# Design review: an antibody Fv against PduB

The starting design was a 230-residue antibody Fv modelled against the circularly permuted BMC domain of PduB, a microcompartment shell protein from Limosilactobacillus reuteri.

Target: FVGASEIGDTIGMVIPRVDQQLLDKLHVTKQYKTLGILSDRTGAGPQIMAMDEGIKATNMECIDVEWPRDTKGGGGHGCLIIIGGDDPADARQAIRVALDNLHRTFGDVYNA

Starting design: VH: QVQLVQSGAEVKKPGASVKVSCKASGYTSTDKIIHWVRQAPGQGLEWMGWINLSYGKTNYAQKVQGRVTMTADTSTSTAYMDLRSLRSDDTAVYYCARLISSEGLTVWGQGTTVTVSS VL: DIVMTQTPLSLSVTPGQPASISCKSSQSLLDIFGDDQLYWYLQKPGQPPQLLIYEASNRASGVPDRFSGSGSGTDFTLKISRVEAEDVGIYYCMQTLKAPFTFGQGTKVEIK

Predicted structure:
């Protein structure tokens, strides 16, 4: 059995007009007006592939990938992916593309 | 301010190819996606596809798949649309554009008229 | 492909009178962020299209307040409260939810 892990919730977030202090804490030297964030607990590999498709379909750039430090690898351990750009529409599109990719890859596992 | 300036009008015969250019000026390092849209005389707008200038990734409308190649020159911030095996129904004004904005800041080129006639 | 259907295809309006244009999509344009991915453009004679309304209801910068957009999901309306001579042209709706991006057939607005 799955060992008490939840089938993950995929969460996409957009922060328009992001505060410069937040960018400074992320150690970003380039000024972005908007952040996009994809969080998922089910699999970092597929999540990274999905966001790569989203980045390449938009004006967004990857800022960071945060990996859980205590995971042993394997299925069910995702990451936090942070992207940057200027127009919130680009951020939303990148996340929509990524979520559609994850749905194609896993189908209804994200809906269970 | 981003501006999109397109190459001049073209007259072609059926079976030929055309290559339209679209130079972005005022372009920031985050301005990567150029869409192509065409409009036949007296007709509506038809989306043809997009290209990412940084990665060369493309997405083509099915109607033109196999006949279109979109390319980019990142050193000059110029997108190109090459349409092959031209037919009379490819006669249209071809636009390059930035189509997506949640702040109302879309940009269109001035258009390039392509006429395909015997 | 998402099909966009405009009605009417032609509209002759006495100056100062209201005009209303309908746009219907074959699928909901409401995205996961709660935004309808629907744009309205005006193409004046001899010009490229210019943006009027983004995300169904937001006026683009510089667009007079006599233009308003409404609707959600599959049914959208552009209204001109008092048509002026400069409003002559062809109006298009466009969806940006999923590629291929698609336009309505256009509505020609003339002054009578």
């Amino acid at each position: 059995f799955v060992g008490a892990s939840e089938i993950g919730d995929t969460i996409g977030m957009v922060i328009p007009r992001v505060d410069q202090q937040l960018l400074d804490k992320l150690h970003v030297t380039k000024q972005y007006k908007t952040l996009g964030i994809l969080s998922d607990r089910t699999g970092a590999g597929p999540q990274i592939m999905a966001m790569d498709e989203g980045i390449k379909a938009t004006n967004m750039e990857c800022i960071d990938v945060e990996w859980p430090r205590d995971t042993k690898g394997g299925g069910g351990h995702g990451c936090l992916i942070i992207i940057g750009g200027d127009d919130p529409a680009d951020a939303r599109q990148a996340i929509r593309v990524a979520l559609d990719n994850l749905h194609r890859t896993f189908g209804d596992v994200y809906n269970a | 301010q981003v501006q999109l300036v397109q190459s001049g009008a073209e007259v072609k015969k059926p079976g030929a190819s055309v290559k339209v250019s679209c130079k972005a000026s005022g372009y920031t390092s985050t301005d990567k996606i150029i869409h192509w849209v065409r409009q036949a005389p007296g007709q509506g707008l038809e989306w043809m596809g997009w290209i990412n200038l940084s990665y060369g990734k493309t997405n083509y409308a099915q109607k033109v798949q196999g006949r279109v190649t979109m390319t980019a020159d990142t050193s000059t911030s110029t997108a190109y649309m090459d349409l092959r095996s031209l037919r009379s129904d490819d006669t249209a004004v071809y636009y390059c554009a930035r189509l997506i904005s949640s702040e109302g800041l879309t940009v269109w080129g001035q258009g390039t008229t392509v006429t395909v006639s015997s | 492909d998402i099909v966009m259907t405009q009605t009417p295809l032609s509209l002759s309006v006495t100056p100062g009178q209201p005009a209303s244009i309908s746009c219907k999509s074959s699928q909901s344009l409401l995205d996961i962020f709660g935004d309808d991915q629907l744009y309205w453009y005006l193409q004046k004679p001899g010009q490229p299209p210019q943006l009027l309304i983004y995300e169904a209801s937001n006026r683009a910068s510089g667009v007079p307040d006599r233009f308003s957009g409404s609707g959600s999901g599959t049914d959208f309306t552009l209204k001109i409260s008092r048509v002026e001579a400069e409003d002559v042209g062809i109006y298009y709706c466009m969806q940006t939810l999923k590629a291929p991006f698609t336009f309505g057939q256009g509505t020609k607005v003339e002054i009578k």

Every structure and outcome here was computed, and nothing was measured in a laboratory. Binder residues are prefixed VH or VL and numbered sequentially along each chain; unprefixed residues are the target's.

CDR-H1 and CDR-H2 lay along target residues K56 to E61, while CDR-H3 met D87, P88 and A89 at the start of a helix. Further along that helix, acidic VL residues paired with R92 and R96, and VL F33 rested against M13, V14, R92 and I95. Each candidate was compared with the baseline, the best design up to that point.

## VH S102Y

VH S102 hydrogen-bonded to D87 and the A89 backbone. Owing to the tyrosine, the predicted complex weakened greatly. No reliable pose emerged, perhaps because the ring could not fit where serine had.

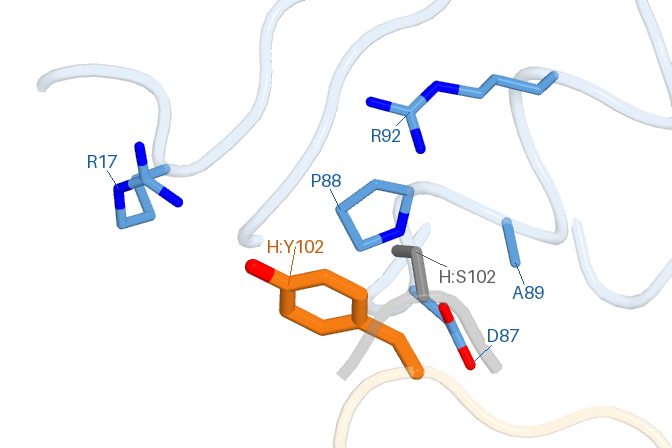
VH S102Y near R17, D87, P88, A89 and R92, with the old side chain gray, the new one orange and target residues blue. These views use one predicted model apiece and draw its polar contacts as dashes; the text goes by what most predictions agree on, which may be fewer bonds.

## VH I100L

VH I100 rested on A89. Scoring the leucine suggested essentially unchanged binding. It touched Q93 instead, apparently an even trade, and was not kept.

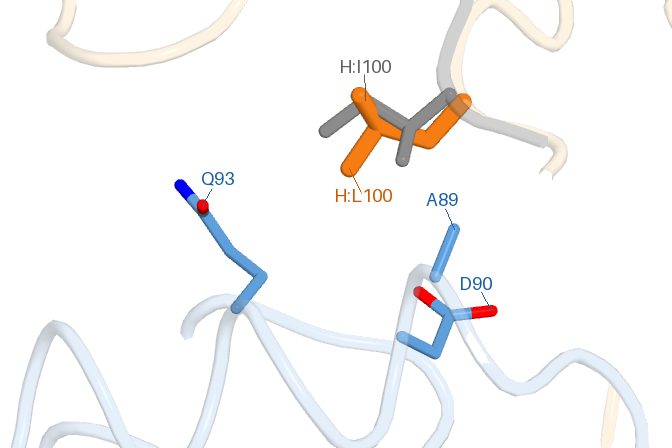
VH I100L beside A89, D90 and Q93.

## VL Q37E

VL Q37 lay against R96. With glutamate there, predicted binding showed a slight gain over the baseline. VL E37 formed salt bridges to R92 and R96, and VL D31 gained one to R92. Negative charge probably suited these arginines, a helical turn apart. The substitution was carried forward.

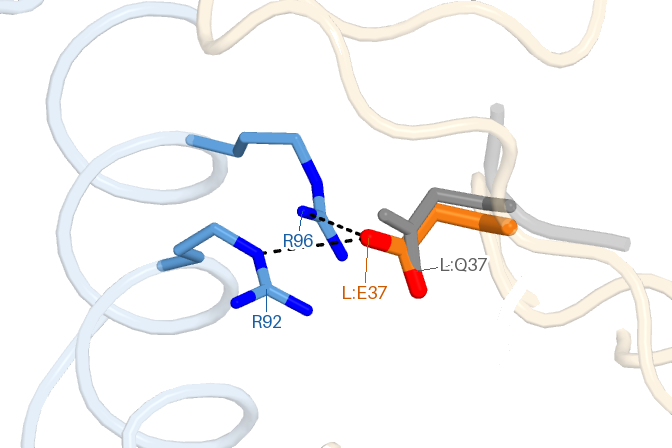
VL Q37E with R92 and R96.

## VH K32R

VH K32 hydrogen-bonded to N59 and M60 and formed a salt bridge with E61. When it became arginine, predicted affinity fell. Arginine reached the T58 backbone but lost E61, and VH T30 lost its hydrogen bond to D86. Keeping the charge had not preserved the pairing, which may explain the drop.

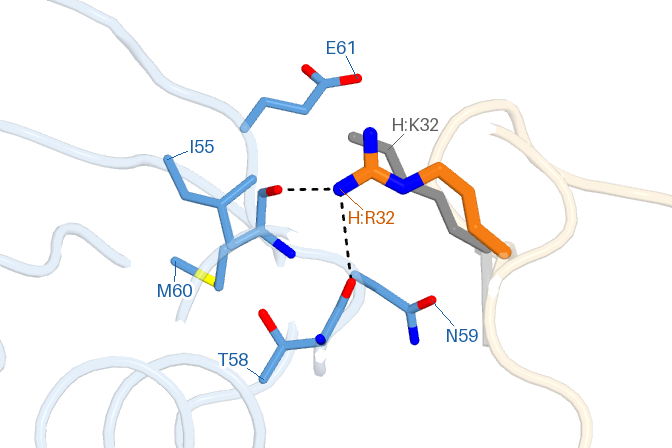
VH K32R among I55 and T58 to E61.

## VH K57Y

VH K57 leaned on K56. Owing to the tyrosine, the modelled complex weakened slightly. The ring still touched K56, but VH Y55 no longer did. Other contacts came and went, including new bonds to R17 and R96, leaving no clear cause.

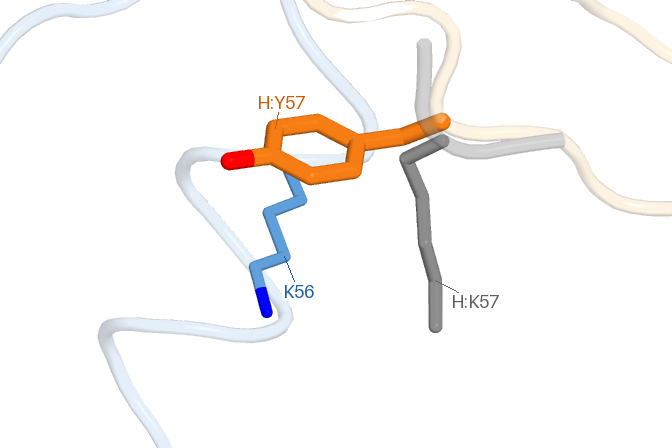
VH K57Y next to K56.

## VH K32R, VH I100P, VL D35Y and VL D36N

VH K32 paired with E61, VH I100 touched A89, VL D35 paired with R92, and VL D36 had no lasting partner. Scoring the four substitutions suggested little change in binding, and the baseline stood. Arginine bonded to the I55, T58 and M60 backbones, proline only grazed the target, and tyrosine lay on R92. Both salt bridges were gone, yet something apparently offset the cost VH K32R had shown alone.

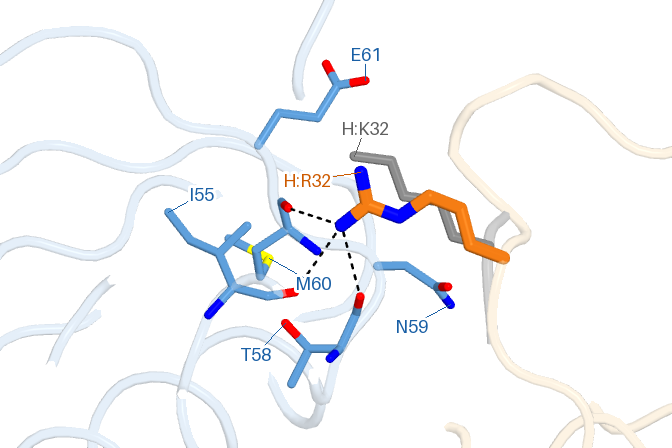
VH K32R with I55 and T58 to E61.

## VH N52M, VH Y55N, VH S102F and VH E103R

VH N52 bonded to the K56 and T58 backbones, VH Y55 touched K56, VH S102 held D87, and VH E103 touched P88. Predicted binding for this candidate showed a large loss, with no dependable pose. Another ring at VH 102 was a plausible cause, though the other substitutions could have contributed.

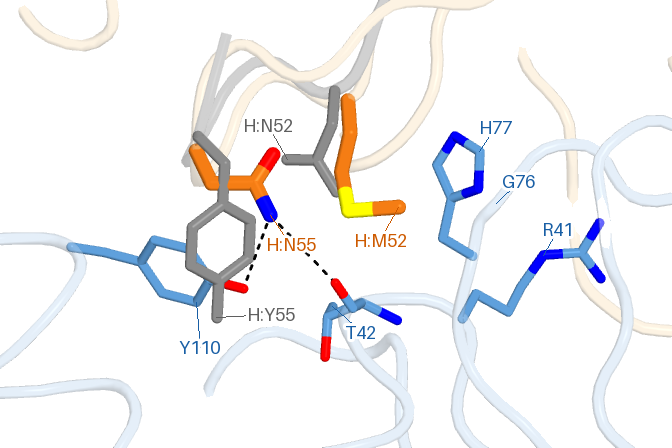
VH N52M and VH Y55N near R41, T42, G76, H77 and Y110, with the old binder overlaid on the new pose.

## VH K32Q, VH K57E, VH G104D and VL D35Y

VH K32 and VL D35 paired with E61 and R92 respectively, VH K57 touched K56, and VH G104 had no regular contact. With all four modified, predicted affinity held steady, and none was kept. Glutamine retained only its backbone bond to N59, while glutamate lay on K56 and tyrosine on R92. A new salt bridge from VH R98 to D87 may have helped balance the two lost.

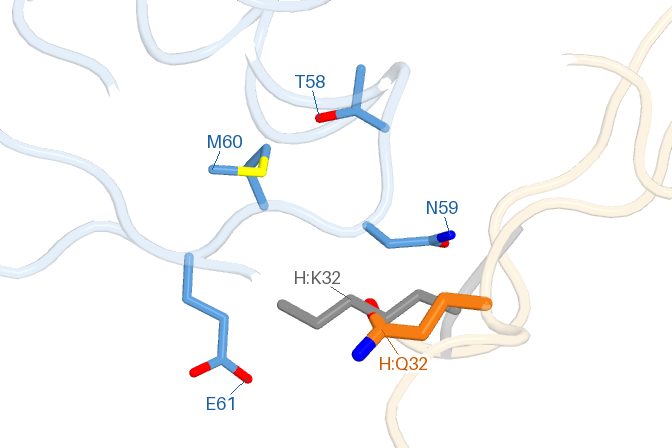
VH K32Q beside T58 to E61.

## VH S29E, VH T30S, VH W50F and VH S102R

VH S29, VH T30 and VH S102 hydrogen-bonded to K30, D86 and D87 respectively, and VH W50 covered A57. Owing to these substitutions, the predicted complex weakened sharply. The Fv could not be placed reliably. Bulk at VH 102 was again suspect, but was not isolated here.

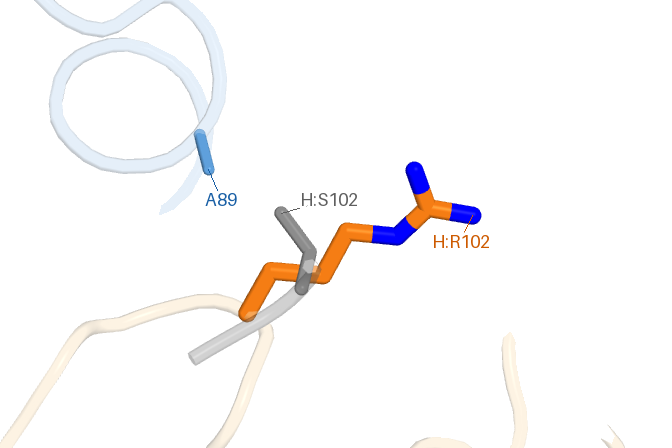
VH S102R near A89, with the old binder overlaid on the new pose.

## VH S29E, VH K32L, VH S101K and VL E55Y

In that order, the original residues made polar contacts with K30, E61, D87 and R92. Scoring the replacements suggested far poorer binding. The pose was too uncertain to interpret, though disturbing polar contacts across the whole site was probably too much at once.

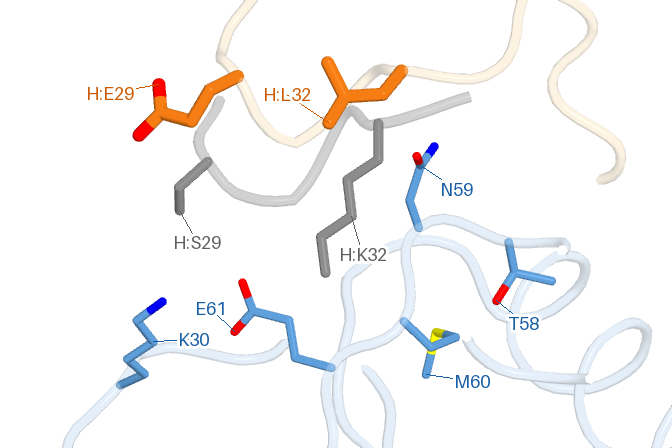
VH K32L and VH S29E with K30 and T58 to E61.

## VL D35V

VL D35 lay against R92 in a salt bridge. For the valine variant, predicted binding showed a gain, and it became the baseline. Valine kept the packing without the charge. VH S102 exchanged its side-chain bond to D87 for one to R92, and the VL T96 backbone bonded to R96. With other acids already around R92, a compact nonpolar neighbour may have served better than another carboxylate.

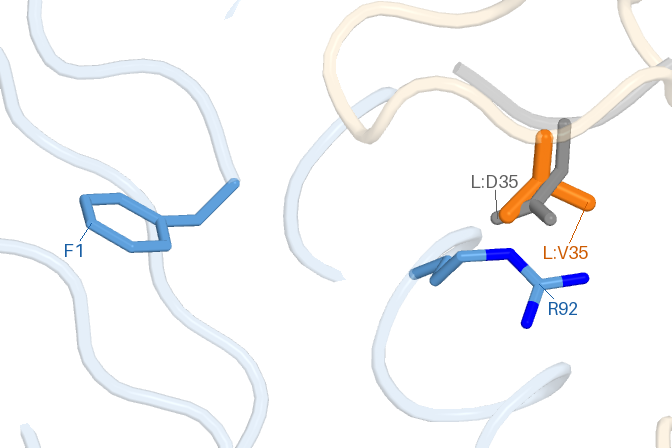
VL D35V with F1 and R92.

## VH K32S

VH K32 still engaged N59, M60 and E61. When it was shortened to serine, predicted affinity fell. Only its backbone bond to N59 survived, and VH T30 again lost D86. Serine was presumably too short to replace the packing, and it offered E61 no charge.

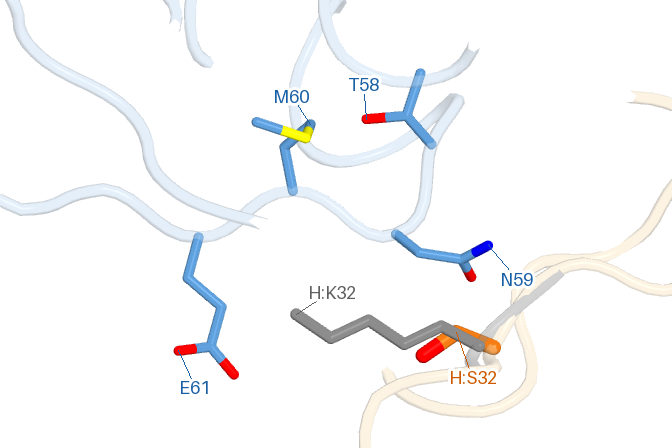
VH K32S beside T58 to E61.

## VH W50I, VH N52H, VL F33A and VL E37W

VH W50 and VH N52 held K56 to T58, VL F33 covered the patch around M13 and I95, and VL E37 bridged R92 and R96. Owing to their replacement, the modelled complex weakened severely and had no trustworthy pose. Removing aromatic packing and polar bonds from both chains was the likely cause, with individual shares unknown.

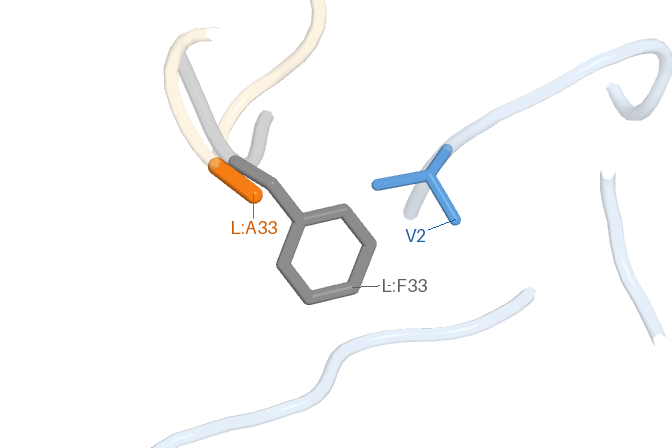
VL F33A near V2, with the old binder overlaid on the new pose.

## VH D31N, VH K57A, VH E103I and VH T106D

VH D31 grazed N59, VH K57 touched K56, VH E103 sat near the like-charged D87, and VH T106 had no stable contact. Scoring this set suggested roughly unchanged binding, so the baseline stayed. The like-charge pairing disappeared and VH S101 gained contacts with D87, A89 and D90, but VH T30 lost D86 and VH K32 lost N59. These effects may have cancelled.

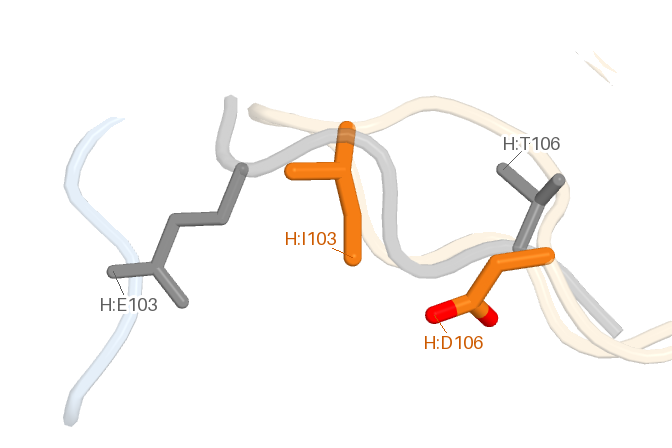
VH E103I and VH T106D, with the old binder overlaid on the new pose and no target residue close enough to draw.

## VH Y55S

VH Y55 rested on K56. With serine, predicted binding was on a par with the baseline, which was retained. Serine hardly reached K56, and VH N52 lost its bond to T58, suggesting that neither the ring nor that bond was essential.

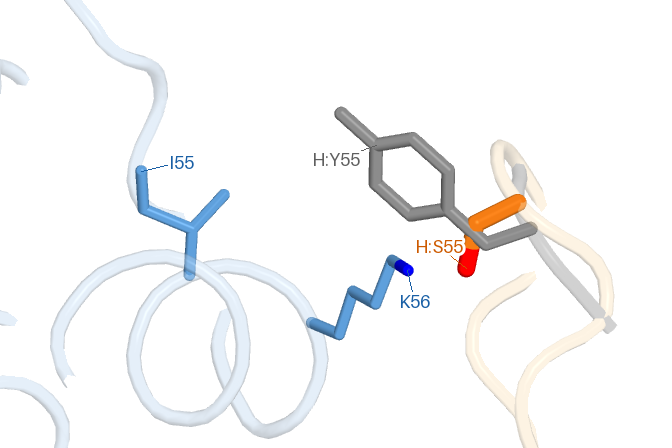
VH Y55S near I55 and K56.

## VH K32R, VH S54Y, VH K57A and VH E103Y

VH K32 paired with E61, VH S54 had no consistent partner, VH K57 touched K56, and VH E103 remained near D87. Through these substitutions predicted affinity rose, and all four were carried forward. This time arginine kept the E61 salt bridge. VH Y54 made no lasting contact, VH A57 touched K56, and VH Y103 lay against D87 and P88. Replacing repulsion with packing plausibly helped, but no candidate tested that alone.

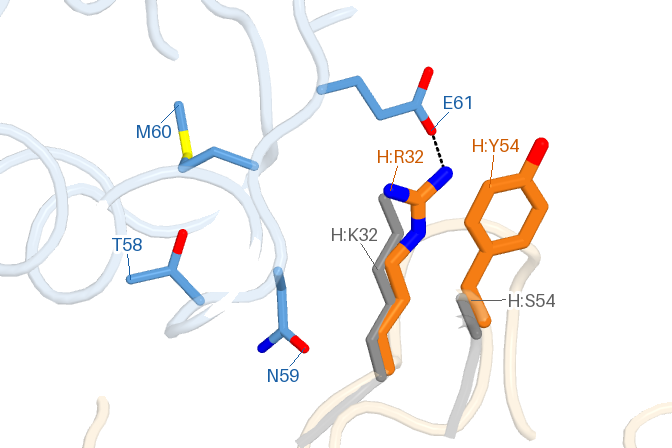
VH K32R and VH S54Y with T58 to E61.

## VH T30K, VH A57K, VH I100G and VL I32K

VH T30 bonded to D86, VH A57 touched K56, VH I100 covered A89, D90 and Q93, and VL I32 met S5 and R96. Owing to this set, the predicted complex weakened. VH K30 and VL K32 bonded to the Q31 and V2 backbones instead, VH K57 stayed on K56, and glycine only brushed D87. Lost packing along the helix may have outweighed the new bonds.

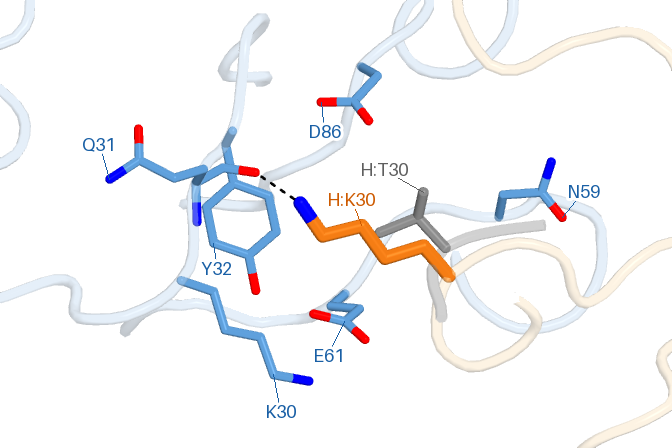
VH T30K among target residues K30, Q31, Y32, N59, E61 and D86.

## The final design

The best design carried VL Q37E, VL D35V, VH K32R, VH S54Y, VH K57A and VH E103Y. Its predicted binding was far better than the starting design's, although the interface was modelled with only moderate confidence.

Final design: VH: QVQLVQSGAEVKKPGASVKVSCKASGYTSTDRIIHWVRQAPGQGLEWMGWINLYYGATNYAQKVQGRVTMTADTSTSTAYMDLRSLRSDDTAVYYCARLISSYGLTVWGQGTTVTVSS VL: DIVMTQTPLSLSVTPGQPASISCKSSQSLLDIFGVDELYWYLQKPGQPPQLLIYEASNRASGVPDRFSGSGSGTDFTLKISRVEAEDVGIYYCMQTLKAPFTFGQGTKVEIK

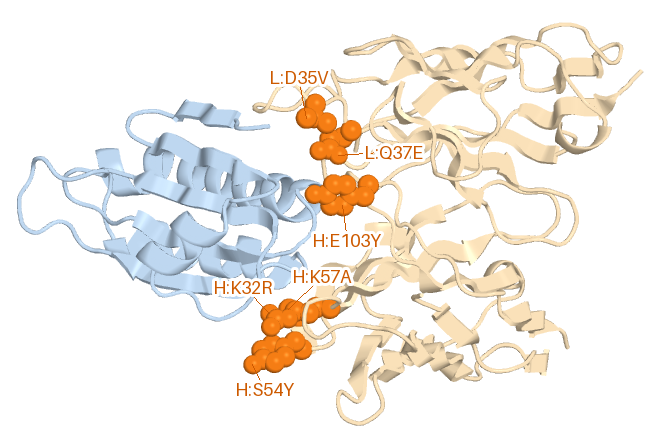
The final complex, with the target pale blue, the binder pale orange and side chains that differ from the start as orange spheres.

## What this target wanted from a binder

Around R92 and R96, the predictions favored acids at VL 31, VL 37 and VL 55, with valine rather than another acid at VL 35. The best models also kept VL F33 on the hydrophobic patch and VH W50 and VH N52 along K56 to T58, though these three were never changed alone.

At VH 32, they favored a long, positive side chain that reached E61, which arginine did in only one combination. In CDR-H3 they favored an aliphatic residue at VH 100 and serines at VH 101 and VH 102, while tyrosine at VH 103 had support only as part of a group. VH 55 and VH 57 appeared more tolerant.

The clearest thing to avoid was a large side chain at VH 102, since every candidate with one fared far worse in prediction. Shortening VH 32 alone was also disfavored, as were most sets that replaced several hydrogen-bonding or packing anchors together.